# Mutating a nanobody against a clostridial acetyltransferase domain

Our target was a GCN5-related N-acetyltransferase domain protein from Clostridium sp.

The target sequence: MIKVDIVFRKAKVIDLDGINTLIGDVFKHHLDEVNNNLDMFNLVGVHNNIVVAHLYVTKIYNAITKENWYKIDDLCVKEGYRGLGIGTKLLEKLDQVAKSDNISYLELTSNKKRCAAHKLYQKNNFKIIETDLFRKEIN

The starting nanobody, numbered sequentially along its chain: QVQLVESGGALVQPGGSLRLSCAASGFLFRYFDTRWYRQAPGKEREWVAGMEQDSRGTSYEDSVKGRFTISRDDARNTVYLQMNSLKPEDTAVYYCNVDILRDYWGQGTQVTVSS

Folding the sequences together gives this model.
Amino acid sequence: MIKVDIVFRKAKVIDLDGINTLIGDVFKHHLDEVNNNLDMFNLVGVHNNIVVAHLYVTKIYNAITKENWYKIDDLCVKEGYRGLGIGTKLLEKLDQVAKSDNISYLELTSNKKRCAAHKLYQKNNFKIIETDLFRKEIN
Amino acid sequence: QVQLVESGGALVQPGGSLRLSCAASGFLFRYFDTRWYRQAPGKEREWVAGMEQDSRGTSYEDSVKGRFTISRDDARNTVYLQMNSLKPEDTAVYYCNVDILRDYWGQGTQVTVSS
């Protein structure tokens, strides 16, 4: 692991533009505000005041299994910062947050084409769940 | 579940020293900013010292600079406050604090500086 001085923390209001540059580049997504609370929050990695890594968390309660879990969205690392273990460090930070919140598991979905992301997830003990995702548009 | 347990508070004479400890469970201190606060009778809780995640930096309230030192032992998952040259105005209940998704507080430990 190359030592790069990156701070991993909850996002602040000042990070909004940096987050939007990053998730806009990678996913074509836009976040209107940073609104951290117990049920929804962003984690960022920051280097020299630049947002270089991001993930978004939604806490979900399943009343049937009686478990709380985190859904992860928009996990990404800035081009030029990839391959330095930054994604792993961001997930390690999230593991500690999840432990403090008594979370049973973390889940995400990832496009099959994102091979580097899949390697990151497998390296960090995510398992592929053999099930289909069905979506119905409501208009 | 998160727990913070402070210890080490005592009665000491002016000019004395104490070392406060804060042991944690439910998370690792190294991943989060940790703070010491204190509350004197009839006053609001006030910030005393802070340590950034990964020991990236420490900071102190002006009246304690040079006298108090915050440190962390990652193997024991414990944060310390070394207090030297204690003064009567340092008399307070001292609280350990971490901000994860919310602020977590210990129950506090009483420090009394009196002759």

Every structure and every shift in binding here came from computation, with no measurement to confirm it.

## 1. Positions 28 and 31

We began in the nanobody's CDR1 loop, with L to Q at position 28 and Y to F at position 31. L28 rested against the target's Q96, and Y31 lay across E92, K93 and Q96 of the same helix. Their backbones hydrogen-bonded to Q96 and K93, respectively.

Predicted binding was stronger, and this mutant became the baseline. Both new residues kept the old contacts, so the contacts did not explain the gain, and neither mutation could be credited alone.

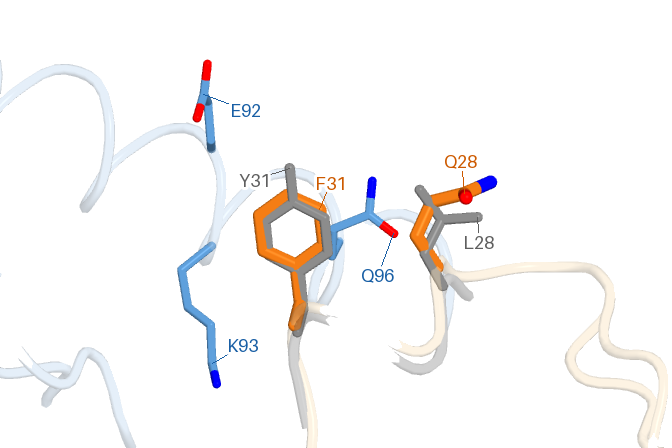
Y to F at position 31 and L to Q at position 28, with old side chains gray, new ones orange, and target E92, K93 and Q96 blue. Here and below, any dashes link polar atoms that lie close in one sampled model; the discussion ignores those that don't recur across predictions.

## 2. Position 56

Over in CDR2 came R to T at position 56. The arginine formed a salt bridge with the target's D5 and leaned on V7.

This weakened predicted binding, and the baseline stood. Threonine made no lasting contact with the target, probably because it was too short to reach V7 and had no charge to offer D5.

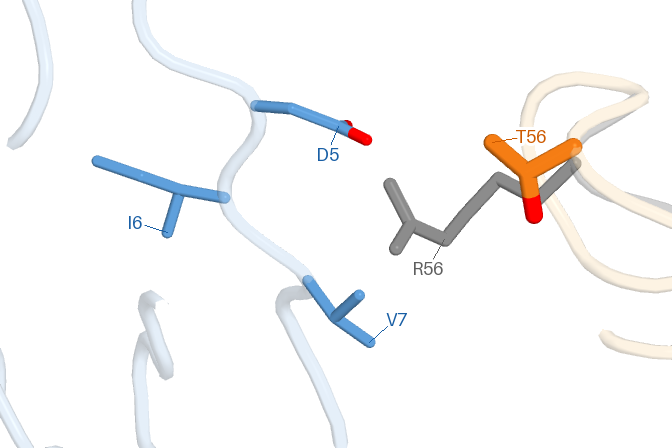
R to T at position 56, beside target D5, I6 and V7.

## 3. Position 31

Next was F to R at position 31, where the ring covered the target's E92, K93 and Q96.

Predicted binding was far weaker, so we kept F31. The mutant could not be placed reliably on the target. You might have expected arginine to pair with E92, but K93 was also close, and the carbon stems of these polar side chains apparently suited a ring better.

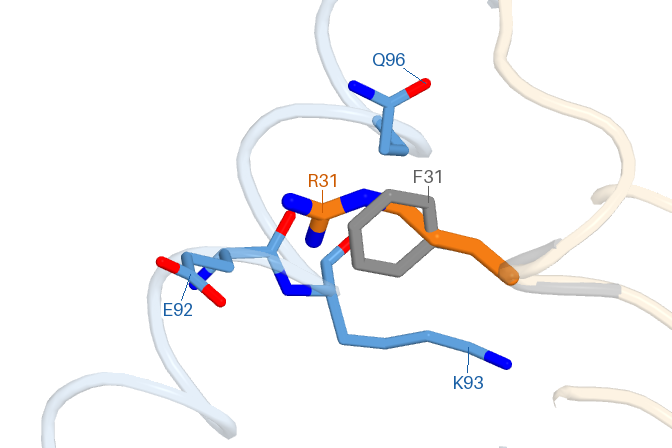
F to R at position 31, overlaid on the baseline pose near target E92, K93 and Q96.

## 4. Positions 26 and 31

This mutant combined G to K at position 26 with F to I at position 31. G26 shared a backbone-to-backbone hydrogen bond with the target's S100, while F31 sat on target E92, K93 and Q96.

The pair gave weaker predicted binding and was dropped. Yet those contacts all survived, and the nanobody's R30 gained a salt bridge to target E92. Perhaps branched isoleucine covered the helix less well than a flat ring, though the lysine may have contributed.

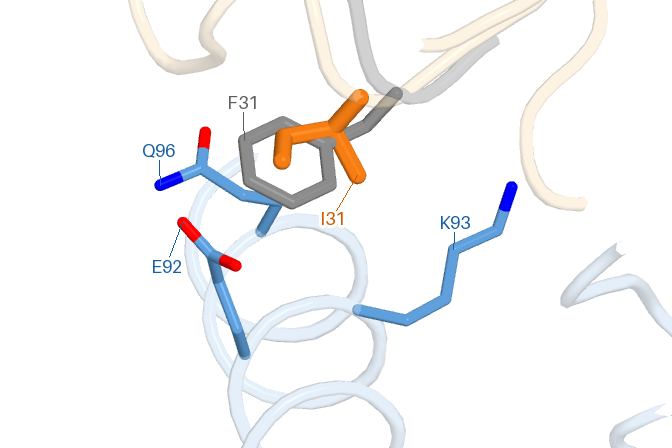
F to I at position 31, against target E92, K93 and Q96.

## 5. Positions 31 and 56

Then came F to M at position 31 and R to E at position 56. The ring had touched the target's E92, K93 and Q96, and the arginine its D5 and V7.

Binding was predicted to be much weaker, leaving the baseline unchanged. No dependable binding pose emerged. Glutamate plausibly repelled D5, but we could not separate that from losing the ring.

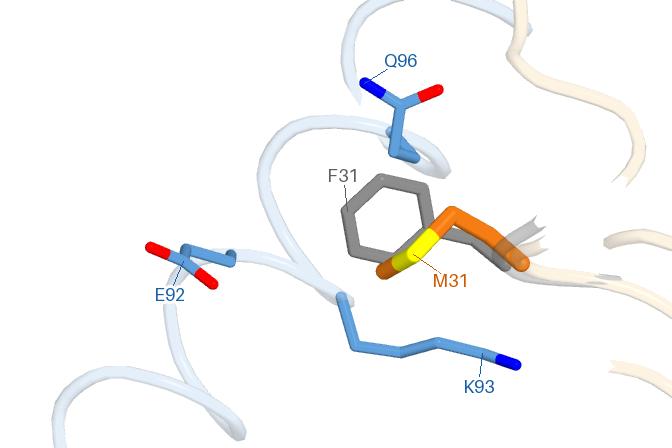
F to M at position 31, with target E92, K93 and Q96.

## 6. Positions 26, 32 and 56

Here we had G to E at position 26, F to Q at position 32 and R to Y at position 56. On the target, G26 bonded to the S100 backbone, F32 nestled against K93, Q96 and V97, and R56 engaged D5 and V7.

We set this mutant aside, since predicted binding was far weaker. Its position on the target was uncertain. Giving up both a hydrophobic contact and a salt bridge was a likely cause.

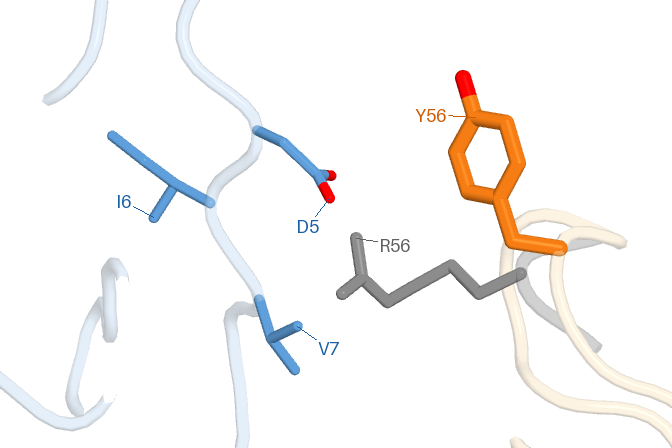
R to Y at position 56, overlaid on the baseline pose near target D5, I6 and V7.

## 7. Position 53

What about Q to K at position 53? This CDR2 glutamine hydrogen-bonded to the backbone of F8, in a target strand.

Predicted binding became much weaker, and Q53 stayed. There was no trustworthy pose to inspect. An amide can both donate and accept hydrogen bonds, whereas lysine's side chain only donates, and its charge may have been unwelcome near the target's R9 and K93.

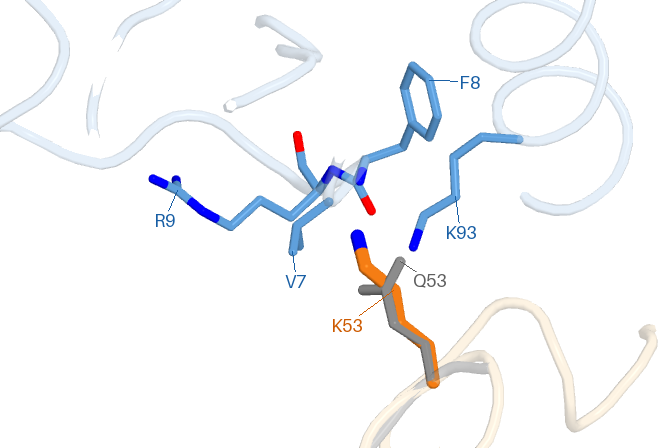
Q to K at position 53, overlaid on the baseline pose with target V7, F8, R9 and K93.

## 8. Position 26

Back in CDR1, we had G to P at position 26, where glycine's backbone hydrogen-bonded to that of the target's S100.

The mutation strengthened predicted binding and entered the baseline. Proline gave up the hydrogen bond and settled against target K99. Its ring may have supplied useful nonpolar contact while stiffening the loop.

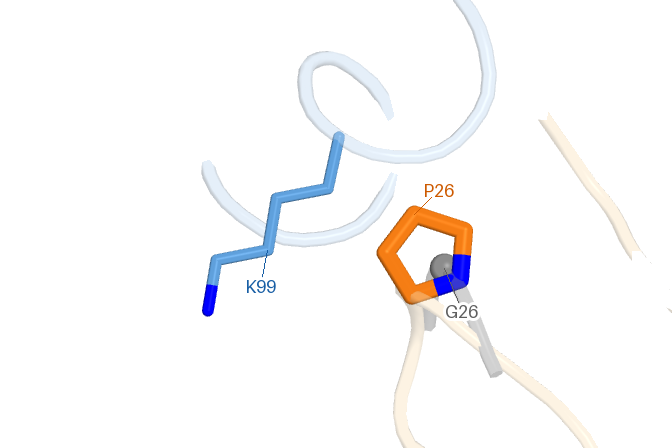
G to P at position 26, beside target K99.

## 9. Position 56

The next mutation was R to P at position 56, again replacing the partner of the target's D5 and V7.

Predicted binding came out weaker, so arginine remained. Like threonine, proline held no persistent contact with the target, which suggested that the arginine's reach and charge mattered.

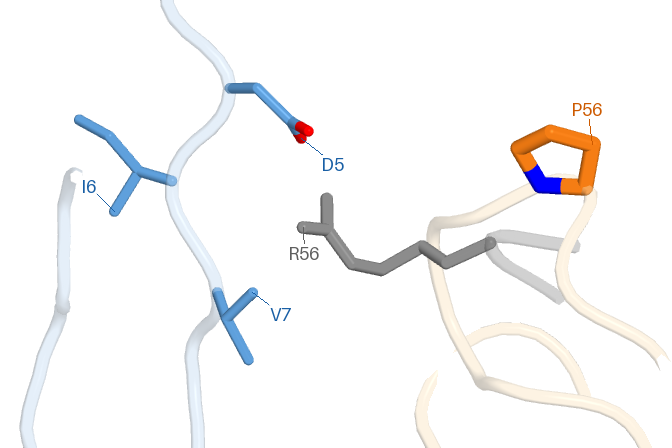
R to P at position 56, near target D5, I6 and V7.

## 10. Position 31

We returned to the ring lying over the target's E92, K93 and Q96, with F to D at position 31.

The result was far weaker predicted binding, and the mutation was discarded. The complex had no reliable arrangement. With both charges now faring badly here, the likely common problem was replacing a broad nonpolar surface with a group that prefers water.

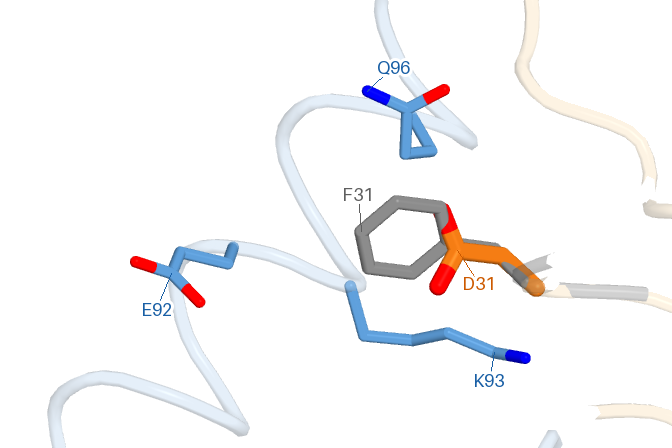
F to D at position 31, facing target E92, K93 and Q96.

## 11. Positions 29, 54 and 104

This mutant carried F to L at position 29, D to E at position 54 and Y to F at position 104. Neither F29 nor D54 consistently touched the target, while Y104, in CDR3, hydrogen-bonded to the backbone of target S100.

Predicted binding was stronger, and all three mutations joined the baseline. L29 and E54 still made no regular contact, and F104, lacking the hydroxyl, only grazed S100. Meanwhile, the nanobody's F27 came to rest on S100. The loops may have settled differently, but no single mutation could claim the gain.

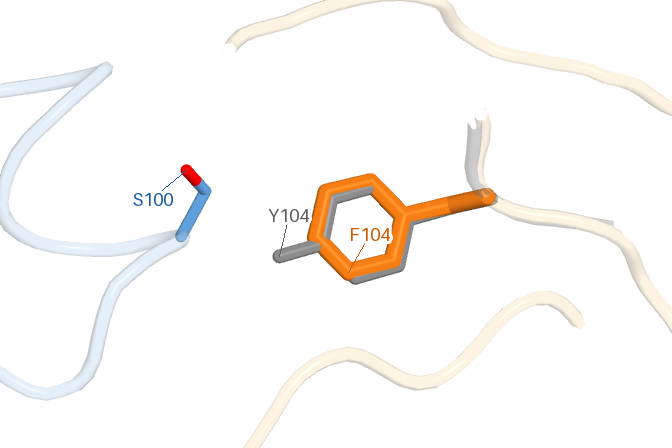
Y to F at position 104, next to target S100.

## 12. Positions 26, 31 and 56

Next we had P to Y at position 26, F to T at position 31 and R to K at position 56. Their target partners had been K99 for P26, the E92, K93 and Q96 patch for F31, and D5 and V7 for R56.

Together they made predicted binding much weaker, and none was kept. Y26 merely brushed target K99 and S100, T31 lost touch with E92, and the nanobody's F27 left S100. K56 preserved the D5 salt bridge and traded the V7 contact for a hydrogen bond to the target's I6 backbone. That pointed, without proof, to the CDR1 losses.

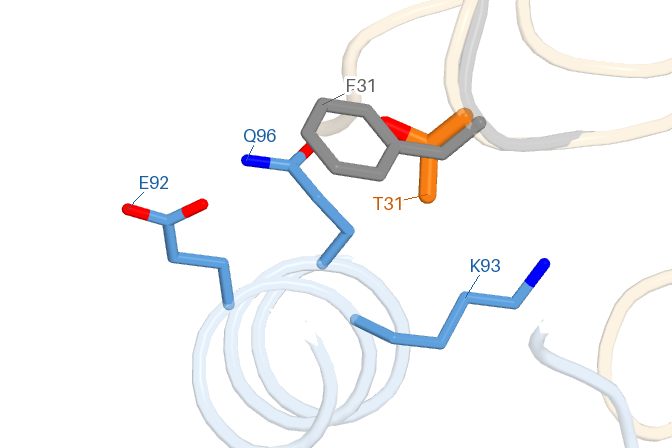
F to T at position 31, alongside target E92, K93 and Q96.

## 13. Positions 56 and 101

Here R to I at position 56 accompanied L to F at position 101. R56 reached the target's D5 and V7, and L101, in CDR3, tucked against its F41, V97 and D101.

Far weaker predicted binding left the baseline in place. I56 lost the salt bridge and scarcely reached V7. F101 kept target F41 and V97 but exchanged D101 for K10, and the nanobody's Q53 gained a hydrogen bond to target K93. An awkward fit for the larger ring may have compounded the lost charge.

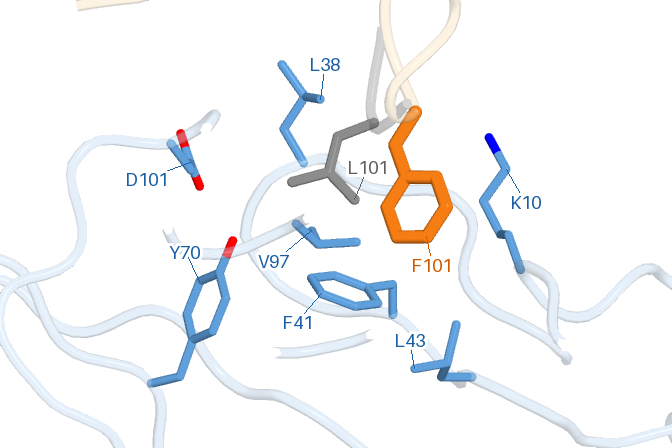
L to F at position 101, among target K10, L38, F41, L43, Y70, V97 and D101.

## 14. Positions 28 and 31

Then came Q to L at position 28, restoring the starting residue, and F to W at position 31. Q28 contacted the target's Q96, and F31 spanned its E92, K93 and Q96.

Predicted binding was essentially unchanged, so we stayed with the baseline. Both positions retained their contacts. Elsewhere, R56 added a hydrogen bond to the target's I6 backbone, and F104 sat more fully against target S100. Position 31 apparently had room for a larger ring, and extra contacts did not guarantee a gain.

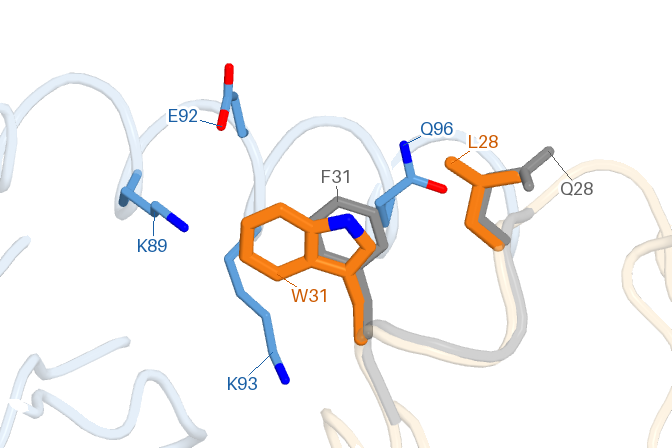
F to W at position 31 and Q to L at position 28, with target K89, E92, K93 and Q96.

## 15. Positions 31 and 56

This mutant paired F to V at position 31 with R to K at position 56. As before, F31 lay on the target's E92, K93 and Q96, and R56 met its D5 and V7.

Predicted binding proved much weaker, and both mutations were dropped. Lysine kept both of arginine's contacts, whereas valine, like threonine earlier, no longer reached E92. The small side chain at 31 was therefore the likelier cause, although lysine was never tested alone.

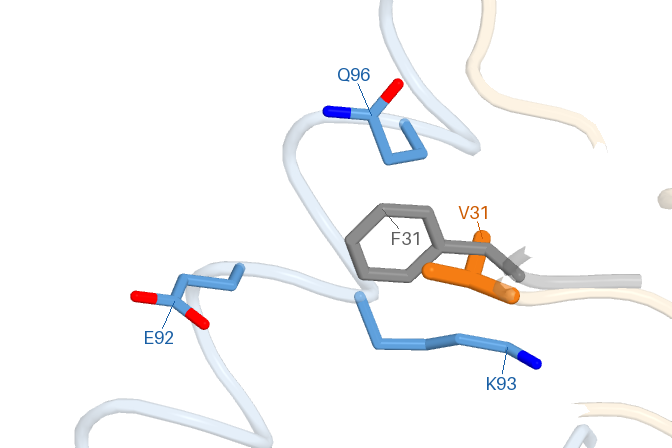
F to V at position 31, by target E92, K93 and Q96.

## 16. Positions 101 and 104

In CDR3 we had L to I at position 101 and F to M at position 104. L101 fitted against the target's F41, V97 and D101, while F104 just skimmed its S100.

The prediction was for far weaker binding, and the baseline held. With no credible pose, contacts could not tell us why. Isoleucine branches closer to the backbone and may have fitted poorly, or the ring at 104 may have supported the loop.

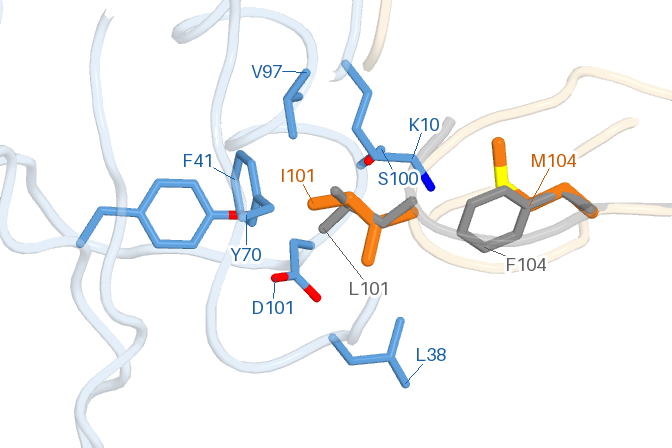
L to I at position 101 and F to M at position 104, overlaid on the baseline pose with target K10, L38, F41, Y70, V97, S100 and D101.

## 17. Positions 27, 32 and 56

Another mutant brought F to H at position 27, F to Q at position 32 and R to Y at position 56. On the target, F27 touched S100, F32 pressed against K93, Q96 and V97, and R56 held D5 and V7.

Predicted binding was much weaker, so none was carried forward. The nanobody found no convincing placement. Mutant 6 shared the mutations at 32 and 56 and fared similarly, casting suspicion on that pair without separating them.

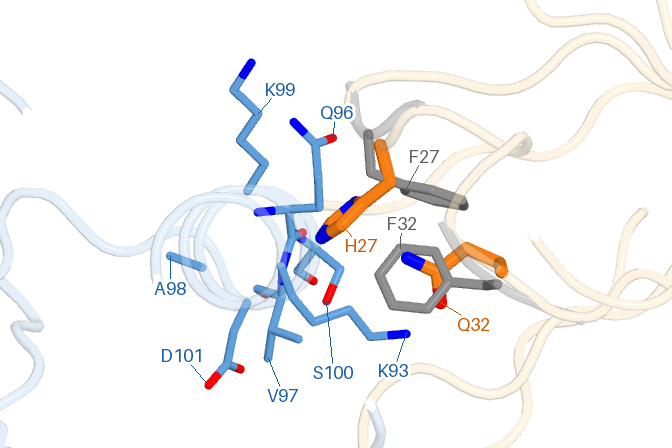
F to Q at position 32 and F to H at position 27, overlaid on the baseline pose beside target K93 and Q96 through D101.

## What this target wanted from a binder

The best design overall was mutant 11, with far stronger predicted binding than the start and a confidently modelled interface. It had acquired P26, Q28, L29, F31, E54 and F104.

Its sequence: QVQLVESGGALVQPGGSLRLSCAASPFQLRFFDTRWYRQAPGKEREWVAGMEQESRGTSYEDSVKGRFTISRDDARNTVYLQMNSLKPEDTAVYYCNVDILRDFWGQGTQVTVSS

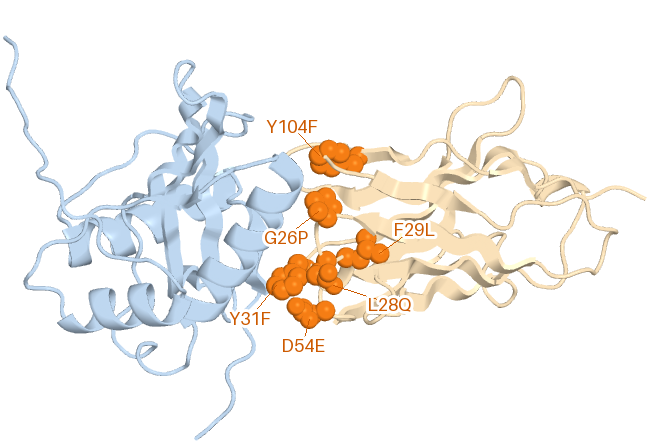
The final complex, with the target pale blue, the nanobody pale orange and side chains that differ from the start as orange spheres.

So what did the predictions favor? Along the target helix from E92 to S100, they favored rings, despite that surface's many polar residues. The nanobody's position 31 did best with an aromatic side chain, F32 covered target V97 and its neighbors, and F27 met target S100. Proline at 26, against target K99, was the only mutation shown to help by itself.

In CDR2, they favored specific polar partners: glutamine at 53 for the target's F8 backbone, and a long, positive arginine at 56 for its D5. In CDR3, they favored keeping leucine at 101 against target F41 and V97, flanked by the nanobody's I100 and R102, which made contacts but were never varied.

The clearest things to avoid, on these predictions, were a charge at 31, lysine at 53 and short, uncharged residues at 56. Nonaromatic neutral residues at 31, glutamine at 32 and reshaped side chains at 101 also looked unfavorable, though we saw those only in company with other mutations.